# Reading a nanobody interface on the ATP synthase epsilon subunit

The target is the F1 epsilon subunit of ATP synthase from an unclassified Spiroplasma, a protein of the enzyme's central stalk. The site poses a mixed chemical problem. On one strand, greasy Ile13, Phe14 and Phe15 run straight into three acids, Asp16, Asp17 and Asp18. Around them lie the basic residues Lys4, Lys56 and Lys86, the aromatic pair Tyr58 and Tyr83, and polar Gln53 and His54. A binder has to cover oily surface and answer charges of both signs within a small area.

The binder is a nanobody, which meets its target through three loops, CDR1, CDR2 and CDR3. Its residues are numbered sequentially along the chain, not by an antibody scheme. Structures and binding outcomes alike are computed here, not measured.

Target sequence: MSIKLKIITPLEIFFDDDVEIVTVKTTEGYIGILEQHIPIVANLEIAQMFVKQHKKTYKLLISSGILYSTKKEVKILTDYIEYDDKAKDHLLQLAKDRHTKMTNF

Starting binder sequence: QVQLVESGGGLVQPRGSLRLSCAASGFTDSIFAMSWYRQAPGKEREMVSTIWMVSGRTNYSDSVKGRFTISRDNAKNTVYLHMNSLKPEDTAVYYCNARAEYESPWGQGTQVTVSS

The two are predicted to dock like this:
């Protein structure tokens, strides 16, 4: 059982593949999205998110964003996303540079 | 750690065809996407095509859509770029990139030159 996940940043399509579960933090708390989840639109907080694909769980750090969900697809629009370990350093640099180029804050 | 080696570049005539290969080795199970990029002299590196490892879904830049096809052979951990209807504008160094759990390595590139 799978749902399509598409994660889009201004620079690239970060992810466009089939997954079992997407776990994200919304302004109302963490939610898990599976195939046949009730369609939603949510604002995402800067937080860890998790993607289960086959037997692996990817741990990502996402900036703020918007999530759109249907029964078969989750689409996420965000300014920045990366694997958690790498993202710490990158987000610190973006915070330092926010008055020049960063749009999420 | 993932290593990538490109091959298959060369000199080809306009409207000709060429197949590039990118062989992945190391911790290849960590790879969730593979891409081809290209860079012509004096220009920025640009995305050409991406393939997503679980679904096999593909994406193409508008400049190559309909002419180039990305494909894979999972048994050999190899991704191909089939280039048809080549134009002088396709002349560039072609780079393979992988997106993996903790790294995003690049190959060293292979030169494609389209001229009469």
């Amino acid at each position: 059982m799978s749902i399509k996940l598409k994660i889009i940043t201004p620079l690239e399509i970060f992810f466009d593949d089939d997954v079992e579960i997407v776990t994200v933090k919304t302004t109302e708390g963490y939610i898990g999205i599976l195939e046949q989840h009730i369609p939603i639109v949510a604002n995402l907080e800067i937080a860890q998110m998790f993607v289960k694909q086959h037997k692996k769980t990817y741990k990502l750090l996402i900036s703020s964003g918007i999530l759109y969900s249907t029964k078969k697809e989750v689409k996420i629009l965000t300014d920045y996303i990366e694997y958690d370990d790498k993202a710490k350093d990158h987000l610190l640099q973006l915070a330092k540079d926010r008055h020049t180029k960063m749009t999420n804050f | 750690q993932v290593q990538l080696v490109e091959s298959g570049g060369g000199l080809v005539q306009p409207r000709g065809s060429l197949r590039l290969s990118c062989a992945a080795s190391g911790f290849t199970d960590s790879i969730f996407a593979m891409s081809w990029y290209r860079q012509a002299p004096g220009k920025e590196r640009e995305m050409v095509s991406t393939i997503w490892m679980v679904s096999g879904r593909t994406n193409y830049s508008d400049s190559v859509k309909g002419r180039f096809t990305i494909s894979r052979d999972n048994a050999k951990n190899t991704v191909y770029l089939h280039m048809n209807s080549l134009k002088p504008e396709d002349t560039a160094v072609y780079y393979c990139n992988a997106r993996a759990e903790y790294e995003s390595p690049w190959g060293q590139g292979t030169q494609v030159t389209v001229s009469s």

In the starting model, the binder's Trp52 (CDR2) lies over the target's Ile13 to Asp17, Arg57 (CDR2) pairs with Asp16 and Asp18, and Glu101 (CDR3) rests against Tyr58 and Tyr83. This design is the first parent. A variant replaces it only if it is predicted to bind better.

## Ser55 and the tip of CDR3

Provided p.Ser55Lys and p.Tyr102Lys are present, the binder's hold on the target is predicted to loosen, and by a large margin. In the parent, Ser55 in CDR2 hydrogen-bonds to the target's Asp17 through both its backbone and its side chain. Tyr102 in CDR3 only grazes Tyr83, Asp85 and Lys86. With both lysines in place, the model finds no placement it trusts. Lysine's positive charge should suit an acidic strand, so charge does not account for the result; its much greater length may. The two substitutions are not separated, and the parent stays.

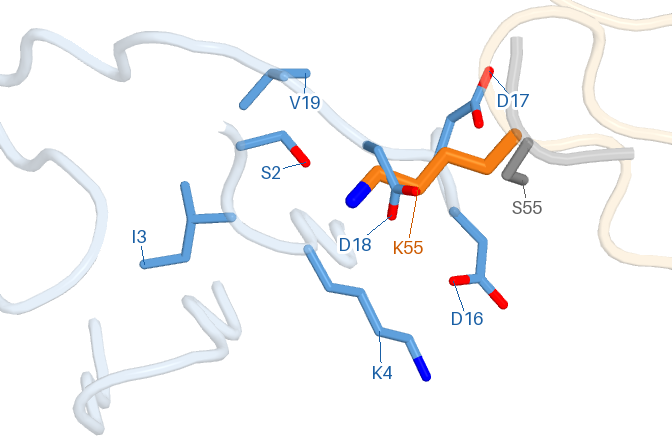
Close-up of p.Ser55Lys laid onto the earlier design's pose, with the old side chain in gray, the new one in orange and target residues, including Lys4, Asp16, Asp17 and Asp18, in blue. Here and below, any dashes link polar atoms that lie close in one sampled model; the description keeps to bonds found in a majority of the models.

If we introduce p.Ala100Ser, what we expect to see is tighter binding. Ala100, in CDR3, has only slight contact with the target's Tyr83. Ser100 makes a hydrogen bond to Lys86, but through its backbone, so the new hydroxyl does not directly explain the gain. Elsewhere, the backbone of Met53 now bonds to Asp17, Val54 packs against Asp17, and Asn59 hydrogen-bonds to Asp16. In exchange, Asp29 gives up its backbone bond to Lys56, and Phe32 leaves Phe15. The extra polar contacts with the acidic strand plausibly outweigh those losses. This variant becomes the parent.

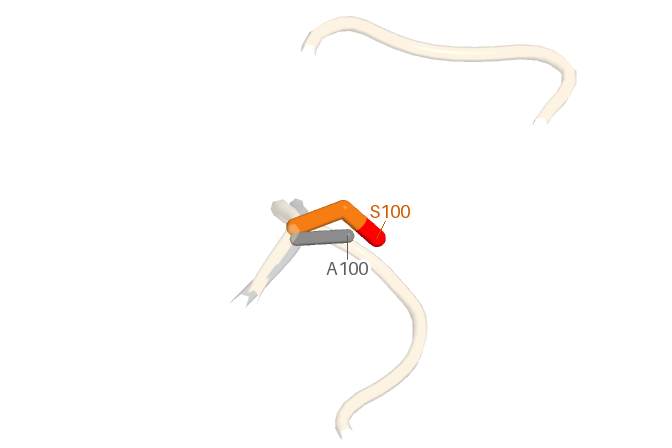
Close-up of p.Ala100Ser, with no target residue close enough to be drawn.

## The charged residues Arg57 and Glu101

The binder bearing p.Arg57Gln is predicted to stick to the target far worse than the parent. Arg57, in CDR2, forms salt bridges with the target's Asp16 and Asp18 and hydrogen-bonds to the backbone of Asp16. It does this despite sitting close to Lys4, a like charge. Gln57 is still polar but carries no charge, and the model no longer settles on a dependable pose. The likely reason is the lost positive charge between two acids. The parent is unchanged.

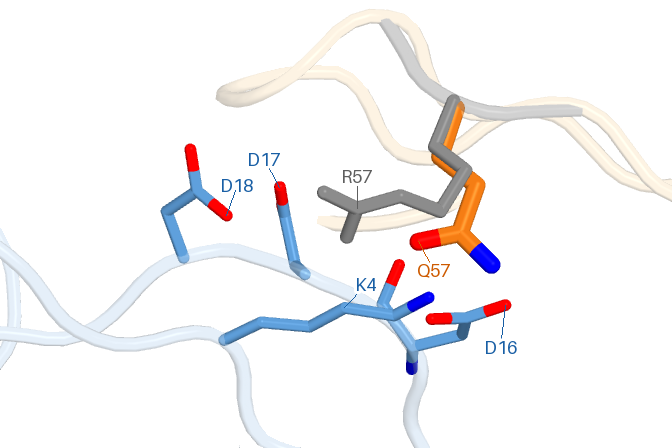
Close-up of p.Arg57Gln laid onto the earlier design's pose, with target residues Lys4, Asp16, Asp17 and Asp18.

For p.Glu101Leu, the predicted binding outlook is strongly negative. Glu101, in CDR3, forms a salt bridge with the target's Lys56 and packs against Tyr58 and Tyr83, though it also sits near Asp85, another acid. Leucine could in principle keep some of the packing, but it cannot pair with a lysine. That missing charge probably matters, although the variant has no reliable pose in which to check. The parent remains.

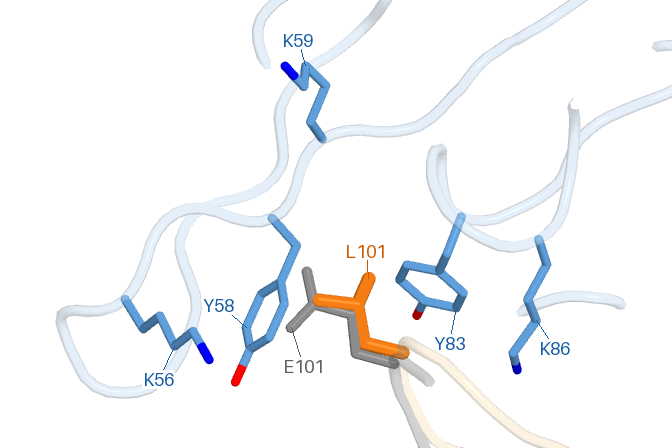
Close-up of p.Glu101Leu laid onto the earlier design's pose, with target residues Lys56, Tyr58, Lys59, Tyr83 and Lys86.

## The middle of CDR2

Together, p.Ser55Asp and p.Tyr102Leu appear to impair binding in the model, a plain loss rather than a large one. In the parent, Ser55 bonds to the target's Asp17 and touches Asp18, while Tyr102 packs on Asp85. In the variant the binder adopts a different pose, and neither new residue keeps a steady contact. An aspartate facing Asp17 and Asp18 would meet its own charge, which may help push the loop away. Leu102 changes at the same time, so the blame cannot be assigned. The parent stays.

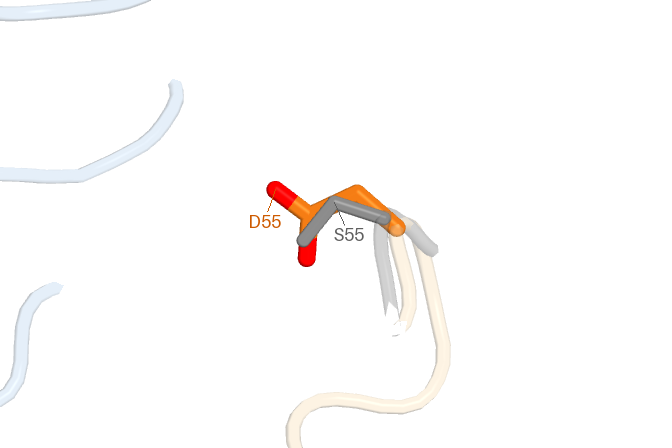
Close-up of p.Ser55Asp, with the old binder laid onto the new pose and no target residue close enough to be drawn.

Against the parent, the pair p.Trp52Tyr and p.Asn59Phe likely loses on predicted binding, and heavily. Trp52 spreads over the target's Phe14, Phe15, Asp16 and Asp17. Asn59, also in CDR2, touches Ile13 and hydrogen-bonds to Asp16. Both replacements are aromatic, yet no convincing pose emerges. Phenylalanine cannot replace asparagine's hydrogen bond to Asp16, which may be part of the cost; the share owed to Tyr52 is unknown. The parent is kept.

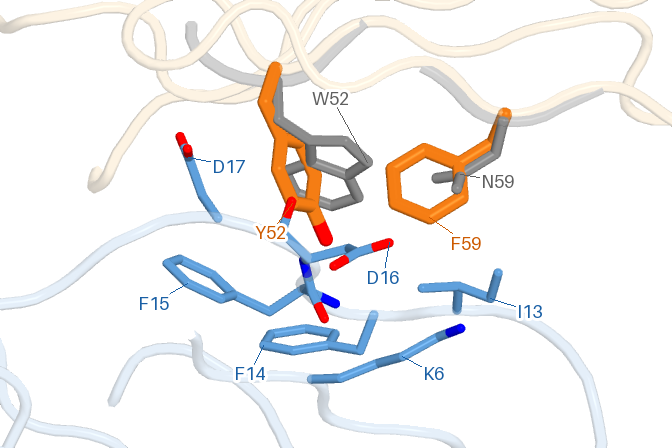
Close-up of p.Trp52Tyr and p.Asn59Phe laid onto the earlier design's pose, with target residues Lys6, Ile13, Phe14, Phe15, Asp16 and Asp17.

Provided p.Val54Thr and p.Tyr102Lys are present, the binder's hold on the target is predicted to tighten. Val54 has a backbone hydrogen bond to the target's Asp17 and packs against Asp17, Gln53 and His54, all polar neighbors for a greasy side chain. Thr54 keeps the backbone bond and adds hydrogen bonds to all three. At the tip of CDR3, Lys102 trades the packing of Tyr102 on Asp85 for faint contact with Asp85 and Lys86. Threonine's polarity is the likelier source of the gain, but the pair is not split. This variant becomes the parent.

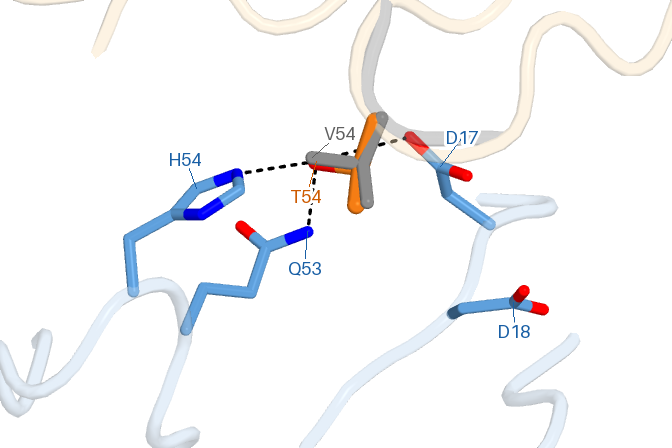
Close-up of p.Val54Thr, with target residues Asp17, Asp18, Gln53 and His54.

If we introduce p.Trp52His and p.Lys102Asp, what we expect to see is much looser binding. Trp52 still covers Phe14, Phe15, Asp16 and Asp17 on the target, while Lys102 has only marginal contact with Asp85 and Lys86. With the substitutions, the model cannot place the binder with confidence. Histidine is smaller and more polar than tryptophan, so it probably covers the phenylalanines less well. Asp102 may contribute too. The parent holds.

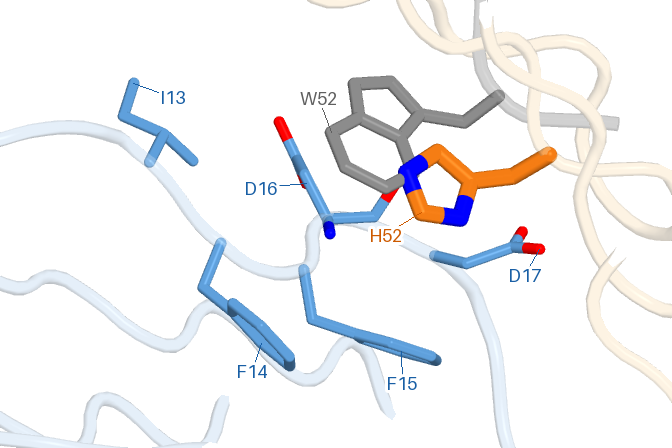
Close-up of p.Trp52His, with target residues Ile13, Phe14, Phe15, Asp16 and Asp17.

The binder bearing p.Trp52Tyr and p.Ser55Leu is predicted to stick to the target far worse than the parent. Trp52 supplies the broad aromatic cover, and beside it Ser55 supplies hydrogen bonds to the target's Asp17. Neither replacement can be assigned a trustworthy position. Leucine's side chain offers nothing polar to Asp17, a plausible part of the loss, though Tyr52 again clouds the reading. The parent stays.

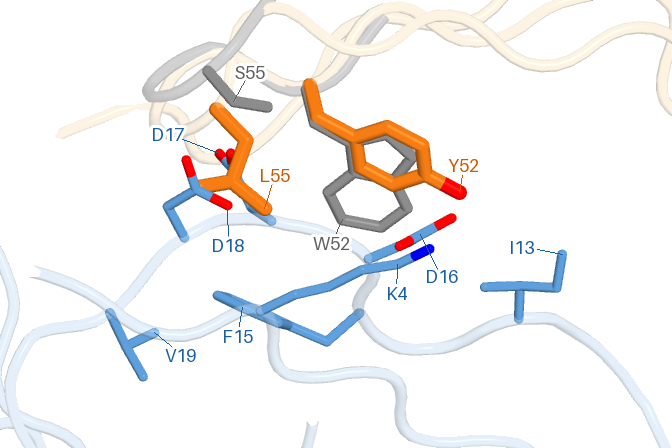
Close-up of p.Trp52Tyr and p.Ser55Leu laid onto the earlier design's pose, with target residues including Ile13, Phe15, Asp16, Asp17 and Asp18.

For p.Asn59Ile, the predicted binding outlook is strongly negative. In the current parent, Asn59 hydrogen-bonds to the target's Asp16. Isoleucine might seem at home near Ile13, but it cannot make that bond, and confidence in the pose disappears. Here the substitution stands alone, so the predicted loss belongs to position 59. The parent is retained.

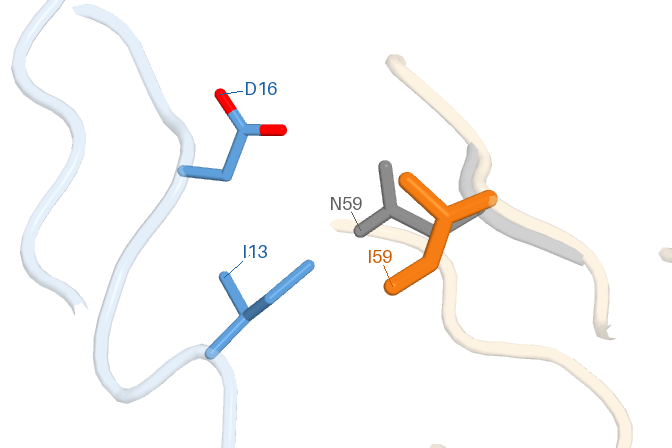
Close-up of p.Asn59Ile laid onto the earlier design's pose, with target residues Ile13 and Asp16.

## Arg57 again, with position 100

Together, p.Arg57Tyr and p.Ser100Arg appear to impair binding severely in the model. Arg57 still bridges the target's Asp16 and Asp18, and the backbone of Ser100 still bonds to Lys86. Tyr57 brings an aromatic ring but no positive charge, while Arg100 puts a positive charge near a lysine. Either could hurt; the missing charge at 57 fits what glutamine does there. No dependable pose remains to settle the matter, and the parent is unchanged.

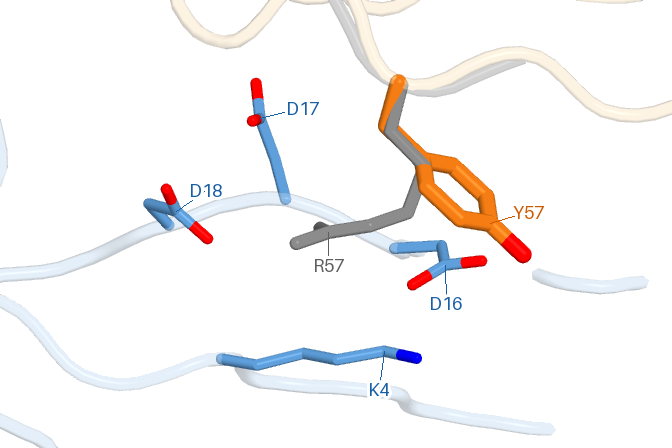
Close-up of p.Arg57Tyr laid onto the earlier design's pose, with target residues Lys4, Asp16, Asp17 and Asp18.

## CDR1 and the tyrosine pair

Against the parent, p.Phe32Asp likely loses on predicted binding, by a plain margin. Phe32, in CDR1, packs on the target's Tyr58 and Tyr83. Asp32 finds a hydrogen bond to Tyr83 instead, but Met53 loses its backbone bond to Asp17. Glu101 also moves out of the range of Asp85, which should ease a repulsion. The likely cost is greasy surface given up against two aromatic rings. The parent stays.

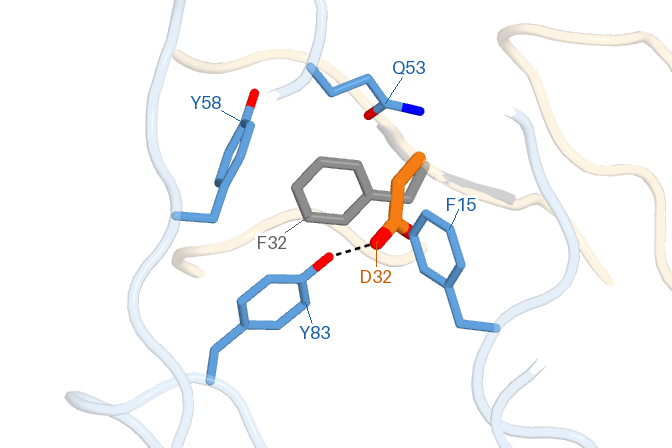
Close-up of p.Phe32Asp, with target residues Phe15, Gln53, Tyr58 and Tyr83.

Provided p.Arg57Val and p.Glu101Tyr are present, the binder's hold on the target is predicted to loosen greatly. The parent's Arg57 pairs with Asp16 and Asp18, and its Glu101 pairs with Lys56 while resting on Tyr58 and Tyr83. Both replacements are uncharged, so neither can rebuild a salt bridge, which probably explains why no firm pose survives. How much each contributes is not resolved. The parent remains.

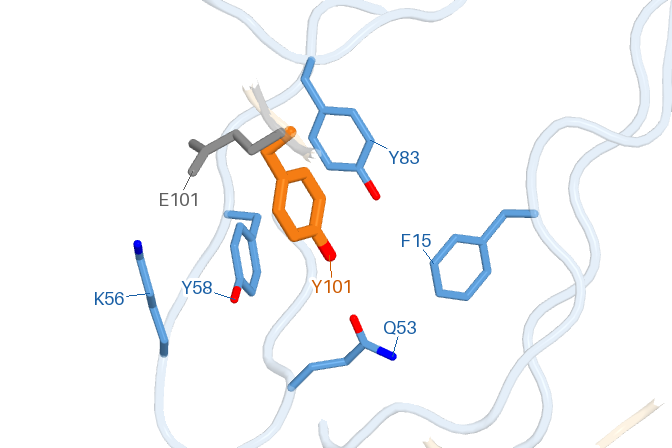
Close-up of p.Glu101Tyr laid onto the earlier design's pose, with target residues Phe15, Gln53, Lys56, Tyr58 and Tyr83.

If we introduce p.Ser30Asp, what we expect to see is steady binding. Ser30, in CDR1, has only passing contact with the target's Tyr58, whereas Asp30 hydrogen-bonds to it. The extra bond brings no predicted advantage, and the contacts do not say why. With no gain, the parent is kept.

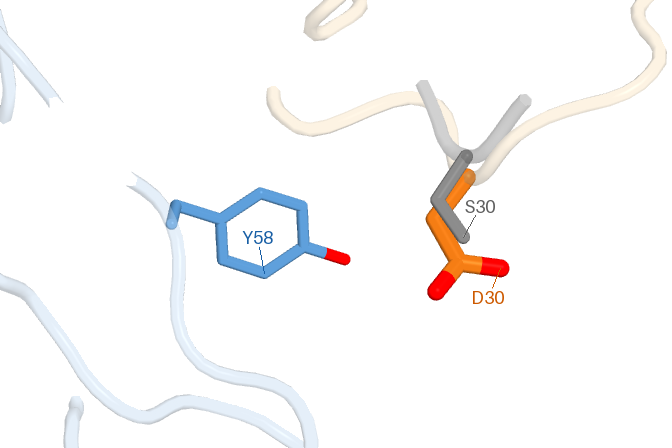
Close-up of p.Ser30Asp, with target residue Tyr58.

## The outer end of CDR3, and Phe32 once more

The binder bearing p.Ser104Gly is predicted to stick to the target about as well as the parent. Ser104, late in CDR3, hydrogen-bonds to the target's Lys86. Gly104 has no side chain to offer and makes no lasting contact, and Glu101 stops packing on Tyr83. Two contacts go without a predicted penalty, so the Lys86 bond from position 104 looks dispensable. The parent stays.

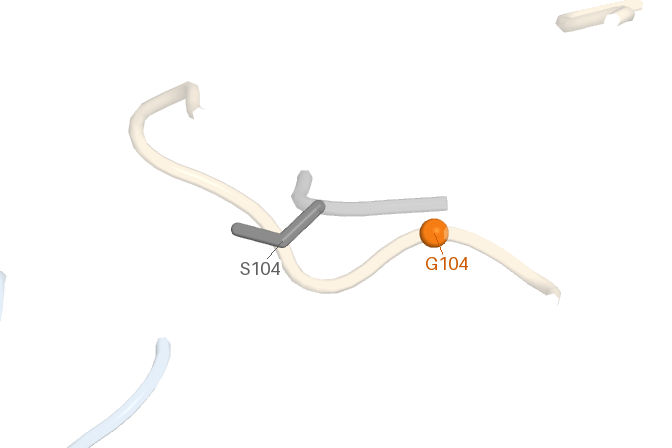
Close-up of p.Ser104Gly, with the old binder laid onto the new pose and no target residue close enough to be drawn.

For p.Phe32Leu and p.Arg99Lys together, the predicted binding outlook is positive. Leu32 packs on the target's Tyr58 and Tyr83 just as Phe32 does. Lys99, in CDR3, keeps Arg99's packing on Phe14 and its hydrogen bond to the Phe14 backbone. The one recorded difference is that Glu101 no longer sits close to Asp85. Relief of that repulsion may help, but it is thin evidence, and the two substitutions are not separated. This variant becomes the parent.

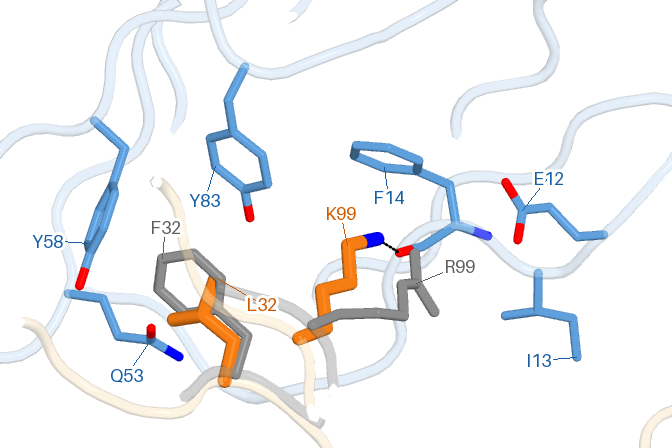
Close-up of p.Phe32Leu and p.Arg99Lys, with target residues Glu12, Ile13, Phe14, Gln53, Tyr58 and Tyr83.

## The assembled interface

That last parent is the overall best. It carries p.Phe32Leu, p.Val54Thr, p.Arg99Lys, p.Ala100Ser and p.Tyr102Lys, and is predicted to bind far better than the starting design, with a confidently modelled interface.

Final binder sequence: QVQLVESGGGLVQPRGSLRLSCAASGFTDSILAMSWYRQAPGKEREMVSTIWMTSGRTNYSDSVKGRFTISRDNAKNTVYLHMNSLKPEDTAVYYCNAKSEKESPWGQGTQVTVSS

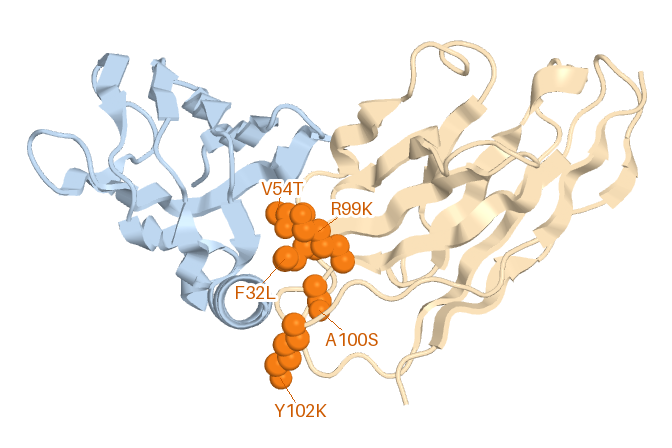
The whole final complex, with the target in pale blue, the binder in pale orange and the side chains that differ from the start as orange spheres.

## What this target wants from a binder

The predictions favor a binder that matches the acidic strand with charge and hydrogen bonds while covering the phenylalanines beside it. Position 57 wants arginine: glutamine alone is predicted to fail badly, and tyrosine and valine fail in company. Position 59 wants asparagine, which can hydrogen-bond to the target's Asp16; isoleucine alone is enough to lose the pose. Position 101 wants glutamate, facing Lys56 between the two tyrosines, since leucine alone is heavily penalized.

Other preferences are less certain. Tryptophan at 52 looks important for covering Phe14 and Phe15, but tyrosine and histidine are tried there only alongside other changes. The same caution applies to Ser55, where lysine, aspartate and leucine all accompany losses; a small polar residue remains the safest choice. Threonine at 54 suits its polar surroundings, and lysine at 99 keeps the grip on Phe14, though each arrives with a partner.

Position 32 needs a greasy side chain against Tyr58 and Tyr83. Phenylalanine and leucine both serve, while aspartate is predicted to weaken binding even though it gains a hydrogen bond. Serine at 100 is favored over alanine. Positions 30 and 104 look tolerant, at least to the single change tried at each.

The thing to avoid is trading a charged or hydrogen-bonding residue beside Asp16, Asp17 or Lys56 for a merely greasy or aromatic one. Nor is a new hydrogen bond a reliable sign of improvement: what it replaces, and what shifts elsewhere, matter as much.